Side-chain choices for a minibinder against a Silvanigrellales pyrophosphokinase

A surface that mixes hydrophobic side chains with lysines, histidines and exposed backbone poses an awkward problem: a binder has to cover the greasy parts without stranding polar groups away from water. The site considered here, spread over helix, strand and loop, belongs to 2-amino-4-hydroxy-6-hydroxymethyldihydropteridine pyrophosphokinase from Silvanigrellales.

Target sequence: MRLFFCKSPKMQPFKNMYKYILAFGSNVGDRQKNLHKSLILLNKHIMITKQSTWKETKPLSHPEYDTSDHENYVNFICEAETHYNPLELYCIISEIEDAIGHPRERRWMPRSLDIDILLCAEFENKPFSECKPYHYSEEPNFFVPHRDYFNRSFWRDMVEDEFKIPKEQILKHFKFY

The starting design was a 63-residue minibinder that met the target with two helices: MTEEERRELSYRRLVEGNRVVAELLEEFEDELLRLEEEDPAGFHAMIDEFQAIGVRLQRGYRI

Predicted starting complex, target first:
Amino acid sequence: MRLFFCKSPKMQPFKNMYKYILAFGSNVGDRQKNLHKSLILLNKHIMITKQSTWKETKPLSHPEYDTSDHENYVNFICEAETHYNPLELYCIISEIEDAIGHPRERRWMPRSLDIDILLCAEFENKPFSECKPYHYSEEPNFFVPHRDYFNRSFWRDMVEDEFKIPKEQILKHFKFY
Amino acid sequence: MTEEERRELSYRRLVEGNRVVAELLEEFEDELLRLEEEDPAGFHAMIDEFQAIGVRLQRGYRI
Repeated sequence: MRLFFCKSPKMQPFKNMYKYILAFGSNVGDRQKNLHKSLILLNKHIMITKQSTWKETKPLSHPEYDTSDHENYVNFICEAETHYNPLELYCIISEIEDAIGHPRERRWMPRSLDIDILLCAEFENKPFSECKPYHYSEEPNFFVPHRDYFNRSFWRDMVEDEFKIPKEQILKHFKFY
Repeated sequence: MTEEERRELSYRRLVEGNRVVAELLEEFEDELLRLEEEDPAGFHAMIDEFQAIGVRLQRGYRI
């Protein structure tokens, strides 16, 4: 859900730098094109330094409900560096999600693009897992680390399998709500 | 160089690197989308190359 006070942030030369792990997903329309366009737009604001393979995953499902007509997601994760703090990056992401997922869609329809901030750390010239964790919250709905990090098996499994950061290390280094 | 001048240079390099990578992704959009479907390893090699260009620009040239 989008924060009410989002505005495009100004770039400022003396701000701190941050590292992020972000998750991308699309399950509506031309999924690969949506993801590629999001990378074009996002790269105007942040430096993506590592990207996982792109994988097709099943939508969230309940064993007792029929979700067989839901499109599968194309998902990947990335590591990125920027001087935008989590709220500023959230606002940039929200604008990108609206631009790609919205022009033909009404507010009652699913978005064609999801970009989620999973984790944040202070920038150091080290692997992400060795950098000092950064925590941010804007109640009721915006938290970094993401509240669903351990609830979304795809996210934690991709970070562990592709970025080689074990879930127990994440649990030890970060405070989750 | 002062610390302020150093930070200003770092900021300008960040902006340049971001712009160049975004321009490359846009210029090669059709090729990249085709590779993602037909040759995922080639897709990621090309993405990695573009990202490496951005990193070099942002951190200074390196071989």

All structures and binding outcomes here were computed, not measured. Each round made one mutation in the working design, meaning the best binder so far.

Round 1 made F28N in helix 1, where the phenylalanine had no steady contact with the target. The variant ranked better and became the working design. The asparagine made no lasting contact either, so the interface did not explain the gain.

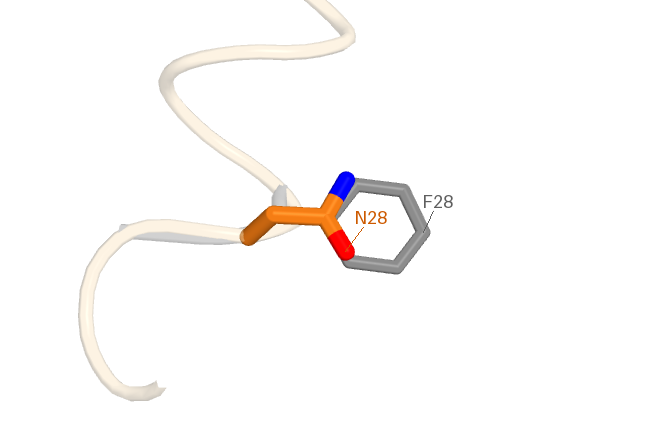
F28N, with the old side chain gray and the new one orange; target residues, blue in the close-ups, are too distant to appear here. Each close-up shows one of several predicted models, with close polar atoms joined by dashes; the description keeps to bonds found in a majority of the models.

Round 2 tried V55R in helix 2, replacing a valine that rested on target M47. The ranking was about the same, and valine stayed. Arginine reached target M47 and T49, but binder R59 lost its salt bridge to target E81, perhaps cancelling any benefit.

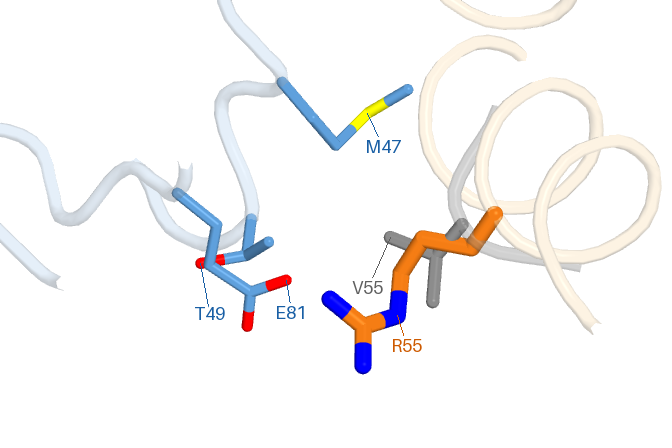
V55R beside target M47, T49 and E81.

In round 3, L32F enlarged a helix 1 leucine lying against target H36. This was computed to be unfavorable. The ring added target L39 and W54, while binder L33 lost target K33, suggesting that the extra bulk disturbed its neighbor.

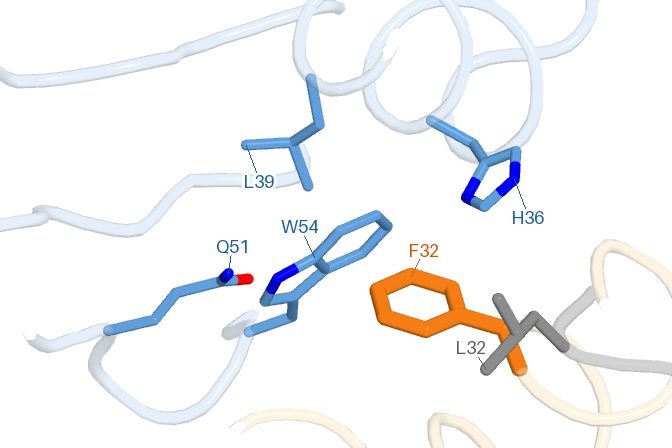
L32F with target H36, L39, Q51 and W54.

Round 4 brought E36A, trimming a helix 1 glutamate that leaned on target W54. It was predicted to improve binding greatly and was kept. The binder shifted, setting the alanine against target H36 and bringing binder S10, Y11 and L14 onto target M17, although some mid-helix contacts were lost. Removing a long, charged side chain probably let the helix settle into a better position.

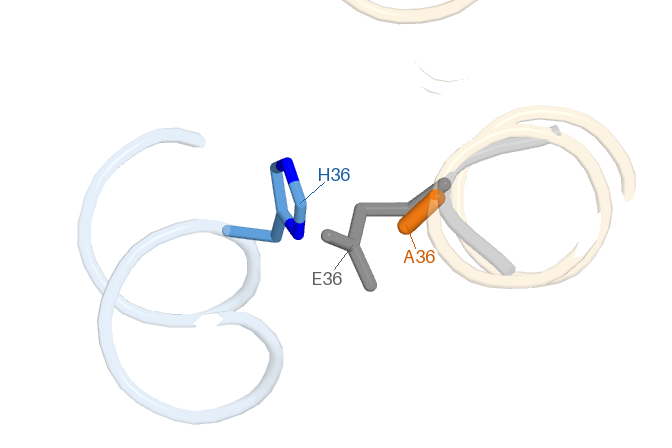
E36A near target H36, with the old binder laid onto the new pose.

Round 5 tested Y11E on a helix 1 tyrosine that now touched target K15, M17 and H83. The variant ranked far worse. Glutamate met only target F14, and binder S10 and L14 lost contacts too. A carboxylate was presumably a poor substitute for the broad ring covering this patch.

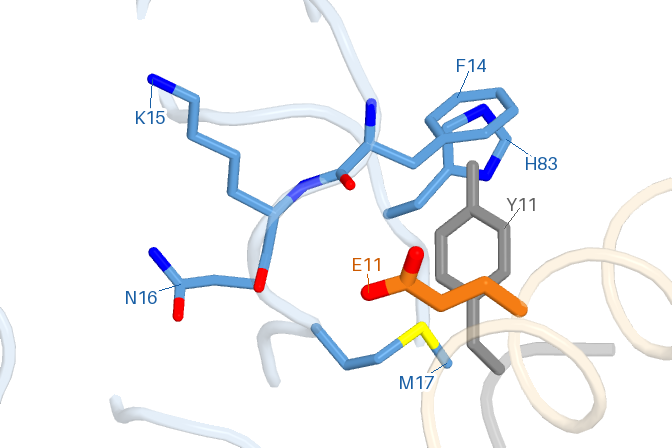
Y11E among target F14, K15, N16, M17 and H83.

G54M, in round 6, added a side chain where a helix 2 glycine only grazed target M47. The result was expected to be a weaker binder. Methionine did settle against that residue, but binder N18 lost its hydrogen bond to the target N43 backbone and its contact with target I46, possibly through crowding.

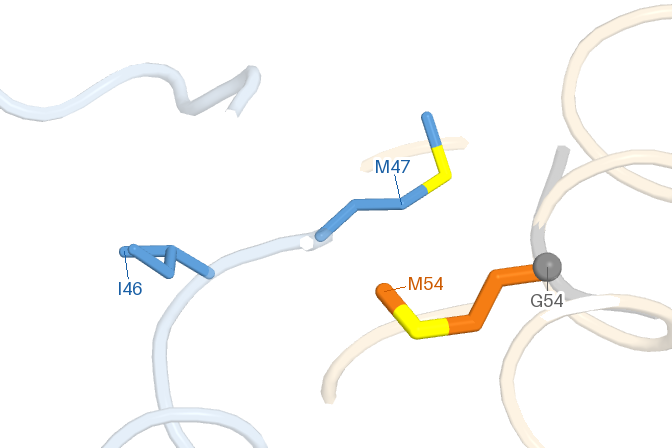
G54M next to target I46 and M47.

Round 7 made S10A at a helix 1 serine touching target M17. Predicted binding was essentially unchanged, so serine stayed. Alanine held the same contact, which suggested that the hydroxyl contributed little.

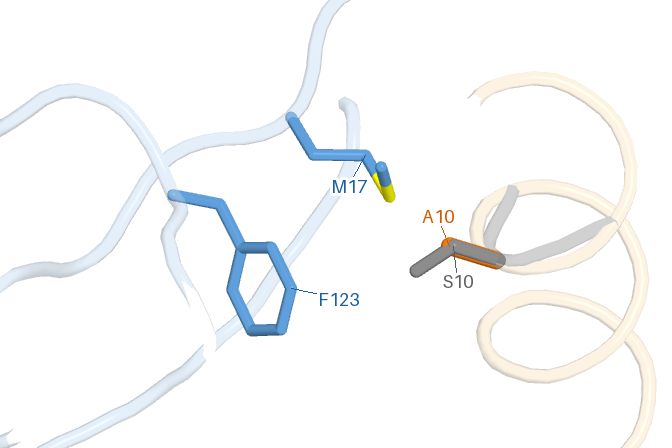
S10A with target M17 and F123.

Round 8 changed the same serine, still against target M17, with S10F. This ranked worse, although the contact survived and binder E8 gained a salt bridge to target K15. The contacts gave no clear reason, but the position may simply suit small residues.

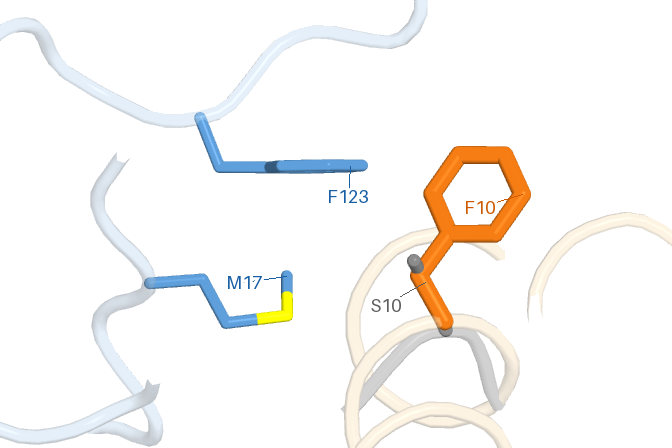
S10F with target M17 and F123.

In round 9, F43Y added a hydroxyl to a helix 2 ring nestled against target H36, L39 and I40. It was predicted to impair binding severely. The binder shifted, the tyrosine lay against target W54 instead, and binder S10, Y11 and L14 all left target M17. The largely hydrophobic patch probably could not accommodate the polar tip.

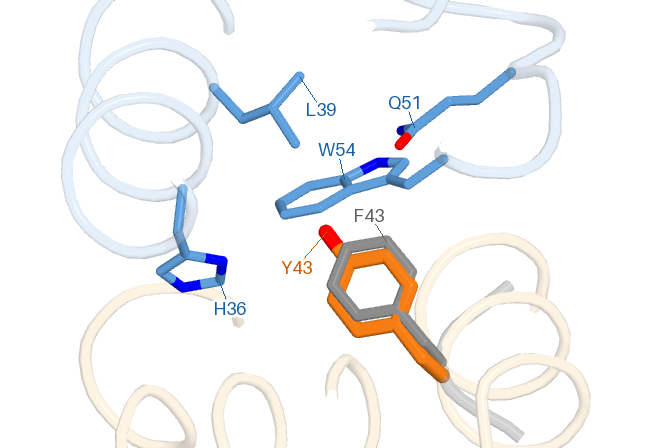
F43Y with target H36, L39, Q51 and W54, the old binder laid onto the new pose.

Round 10 tried E29D, shortening a helix 1 glutamate that touched target I40 and formed a salt bridge with target K44. The mutation was computed to be neutral and was not adopted. Aspartate lost the isoleucine contact but kept the bridge, so charge seemed to matter more than length.

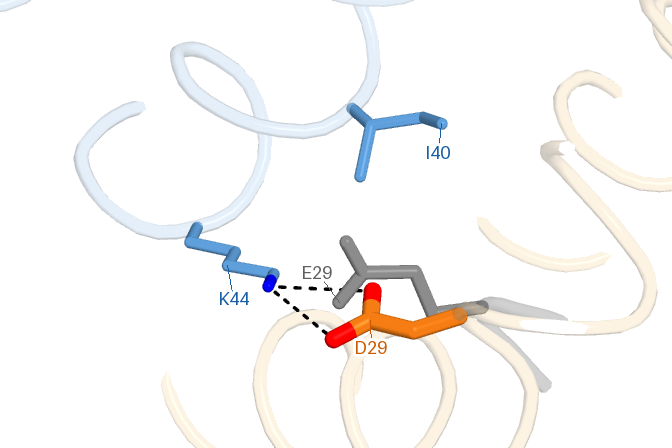
E29D beside target I40 and K44.

Round 11 made L25W, where a helix 1 leucine lay across target N43 and K44. The variant was expected to be a much weaker binder. Tryptophan contacted target L39, I40 and N43, while binder N18 lost its hydrogen bond and binder L14 lost target M47. The large indole likely pushed the helix out of its close fit.

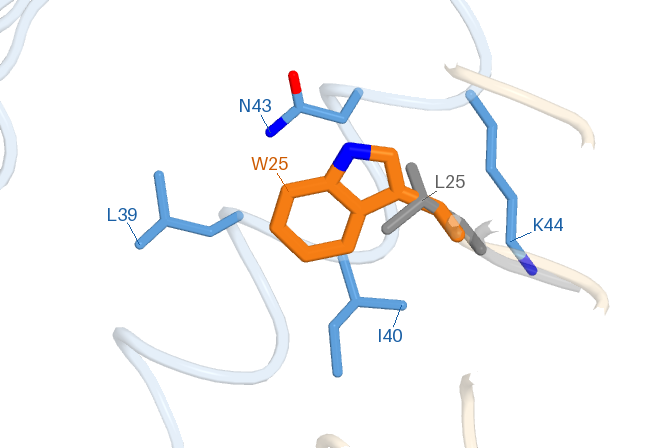
L25W among target L39, I40, N43 and K44.

E8Q, in round 12, removed the charge from a helix 1 glutamate with no consistent target partner. It ranked about level, and glutamate stayed. Glutamine reached target F14 while binder R59 lost a hydrogen bond to target N125, apparently a minor exchange.

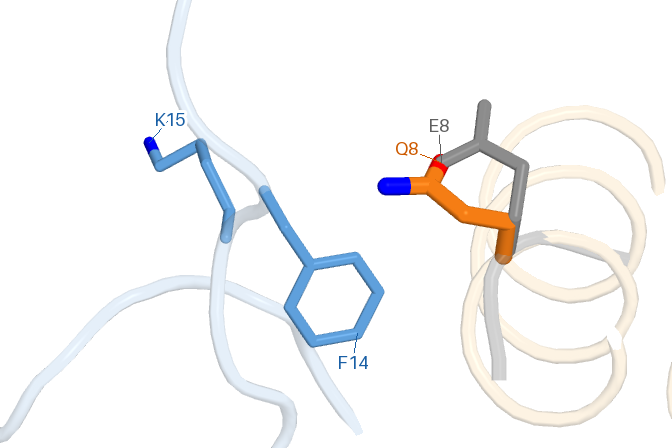
E8Q near target F14 and K15.

Round 13 returned to the phenylalanine on target H36, L39 and I40 with F43V. This was computed to be strongly unfavorable. Valine reached only target H36, and binder A36 lost its contact there. Taken with the tyrosine result, this suggested a need for a side chain both large and nonpolar.

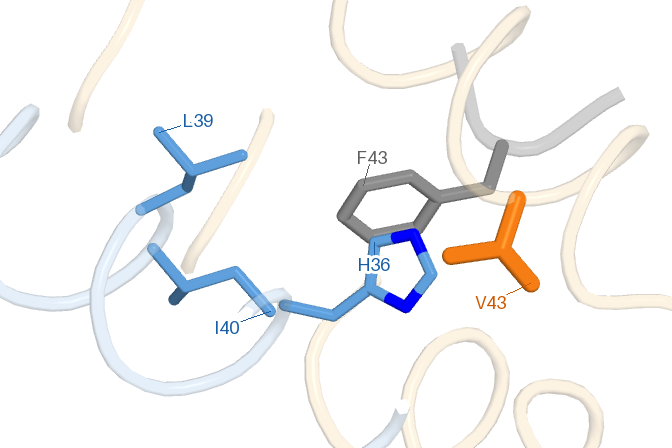
F43V with target H36, L39 and I40.

In round 14, E29K reversed the charge of the glutamate that touched target I40 and paired with target K44. The mutation was predicted to impair binding. Two lysines now sat close together where the salt bridge had been, and repulsion would fit with aspartate having been tolerated.

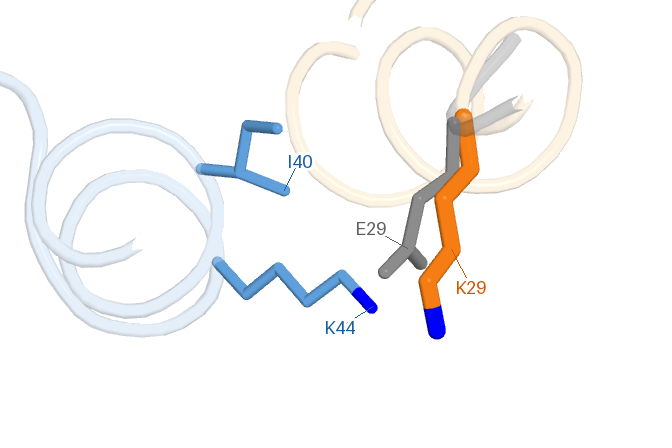
E29K beside target I40 and K44.

Round 15 tested A22Q on a helix 1 alanine against target K44. The ranking hardly moved, and alanine was retained. Glutamine kept that contact. Binder N18 lost its hydrogen bond, but new contacts elsewhere, including binder V55 with target M47, may have compensated.

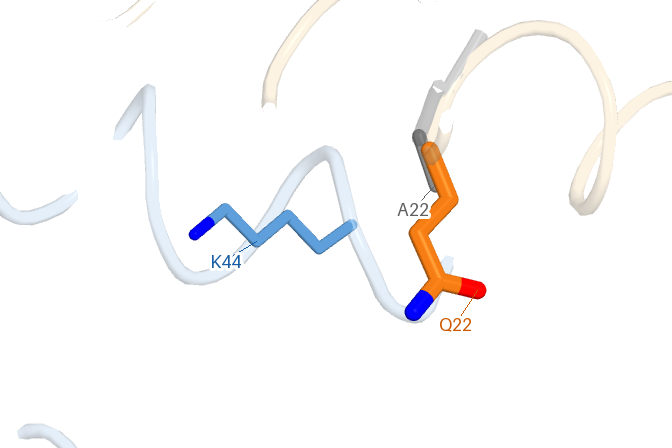
A22Q next to target K44.

Round 16 made N18W, replacing the helix 1 asparagine that hydrogen-bonded to the target N43 backbone and touched target I46. It ranked far worse. The variant could not be placed reliably on the target, so its contacts were unknown. Plausibly, an indole could not fit where a small amide had approached the backbone.

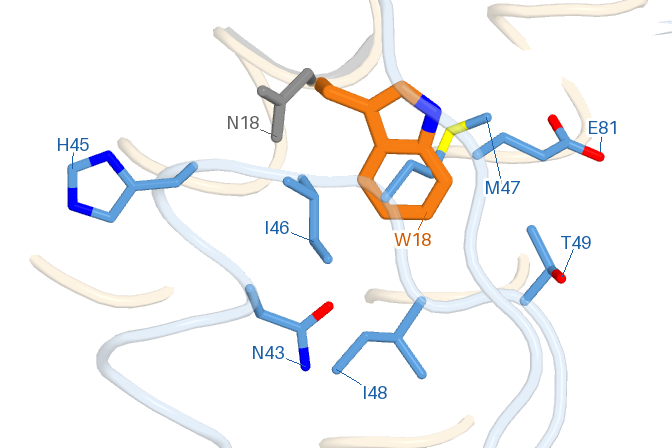
N18W laid onto the earlier design's pose, with target N43, H45, I46, M47, I48, T49 and E81.

Round 17 tried I47L at a helix 2 isoleucine that only brushed target N43 and Q51. The variant was expected to be a stronger binder and became the working design. Leucine reached target L39, binder N18 added target M47, and binder E37 formed a salt bridge with target K33. Moving the branch point outward probably improved the fit without adding volume.

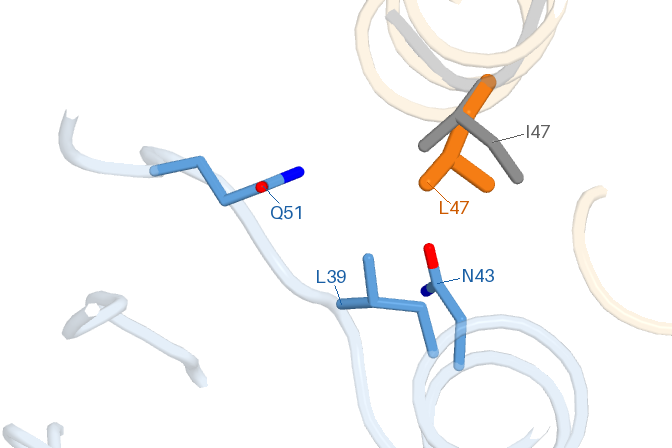
I47L with target L39, N43 and Q51.

In round 18, V21F enlarged a helix 1 valine that scarcely reached target N43. This was computed to be unfavorable. The ring met target N43 and M47, but binder L14 lost target M47 and E81, and binder N18 lost its hydrogen bond. The new contacts seemingly displaced more useful ones.

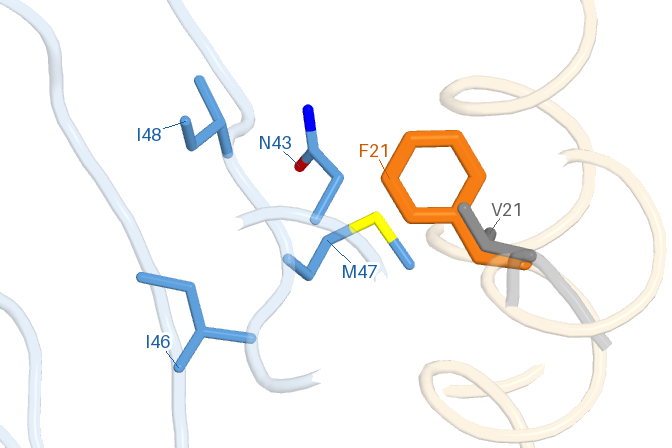
V21F among target N43, I46, M47 and I48.

Round 19 made L14Y at a helix 1 leucine surrounded by target M17, M47, E81, T82 and H83. It was predicted to impair binding greatly. Tyrosine kept those neighbors and added hydrogen bonds to target T82 and the target E81 backbone. However, binder S10 left target M17 and binder N18 lost target N43 and I46, so accommodating the ring probably cost more than the new bonds returned.

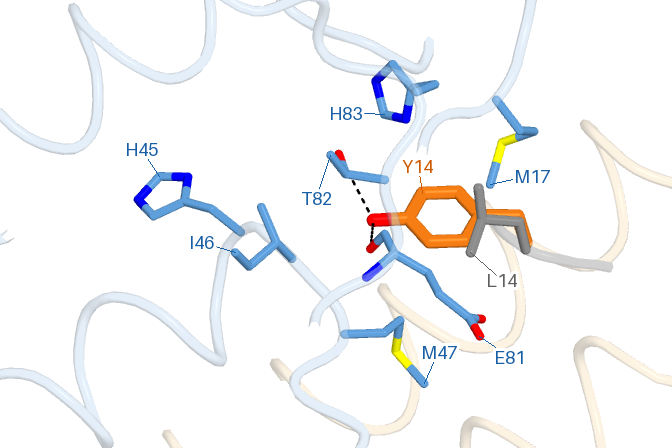
L14Y with target M17, H45, I46, M47, E81, T82 and H83.

The best design overall was F28N+E36A+I47L, which ranked far better than the start and had a confidently predicted interface: MTEEERRELSYRRLVEGNRVVAELLEENEDELLRLAEEDPAGFHAMLDEFQAIGVRLQRGYRI

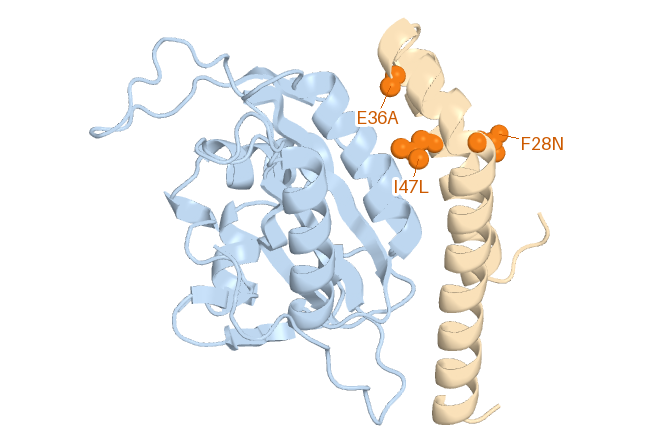
The final complex, with the target pale blue, the binder pale orange and the side chains that differ from the start as orange spheres.

The predictions favored a binder that covered two hydrophobic patches on this target. One, around target M17, M47 and H83, suited the aromatic ring of binder Y11 and the compact aliphatic side chain of binder L14. The other, around target H36, L39 and I40, suited phenylalanine at binder position 43, leucine at 47 and a small alanine at 36. Between them, the models favored asparagine at binder position 18, facing the target backbone, and an acid of either length at 29, facing target K44. Asparagine was also preferred to phenylalanine at binder position 28, for reasons the contacts did not show.

The predictions argued against a positive charge at binder position 29, glutamate at 11 or 36, and either a hydroxyl or a short side chain at 43. They also disfavored bulky replacements at 10, 14, 18, 21, 25, 32 and 54, where a larger side chain often gained contacts of its own while its neighbors lost theirs.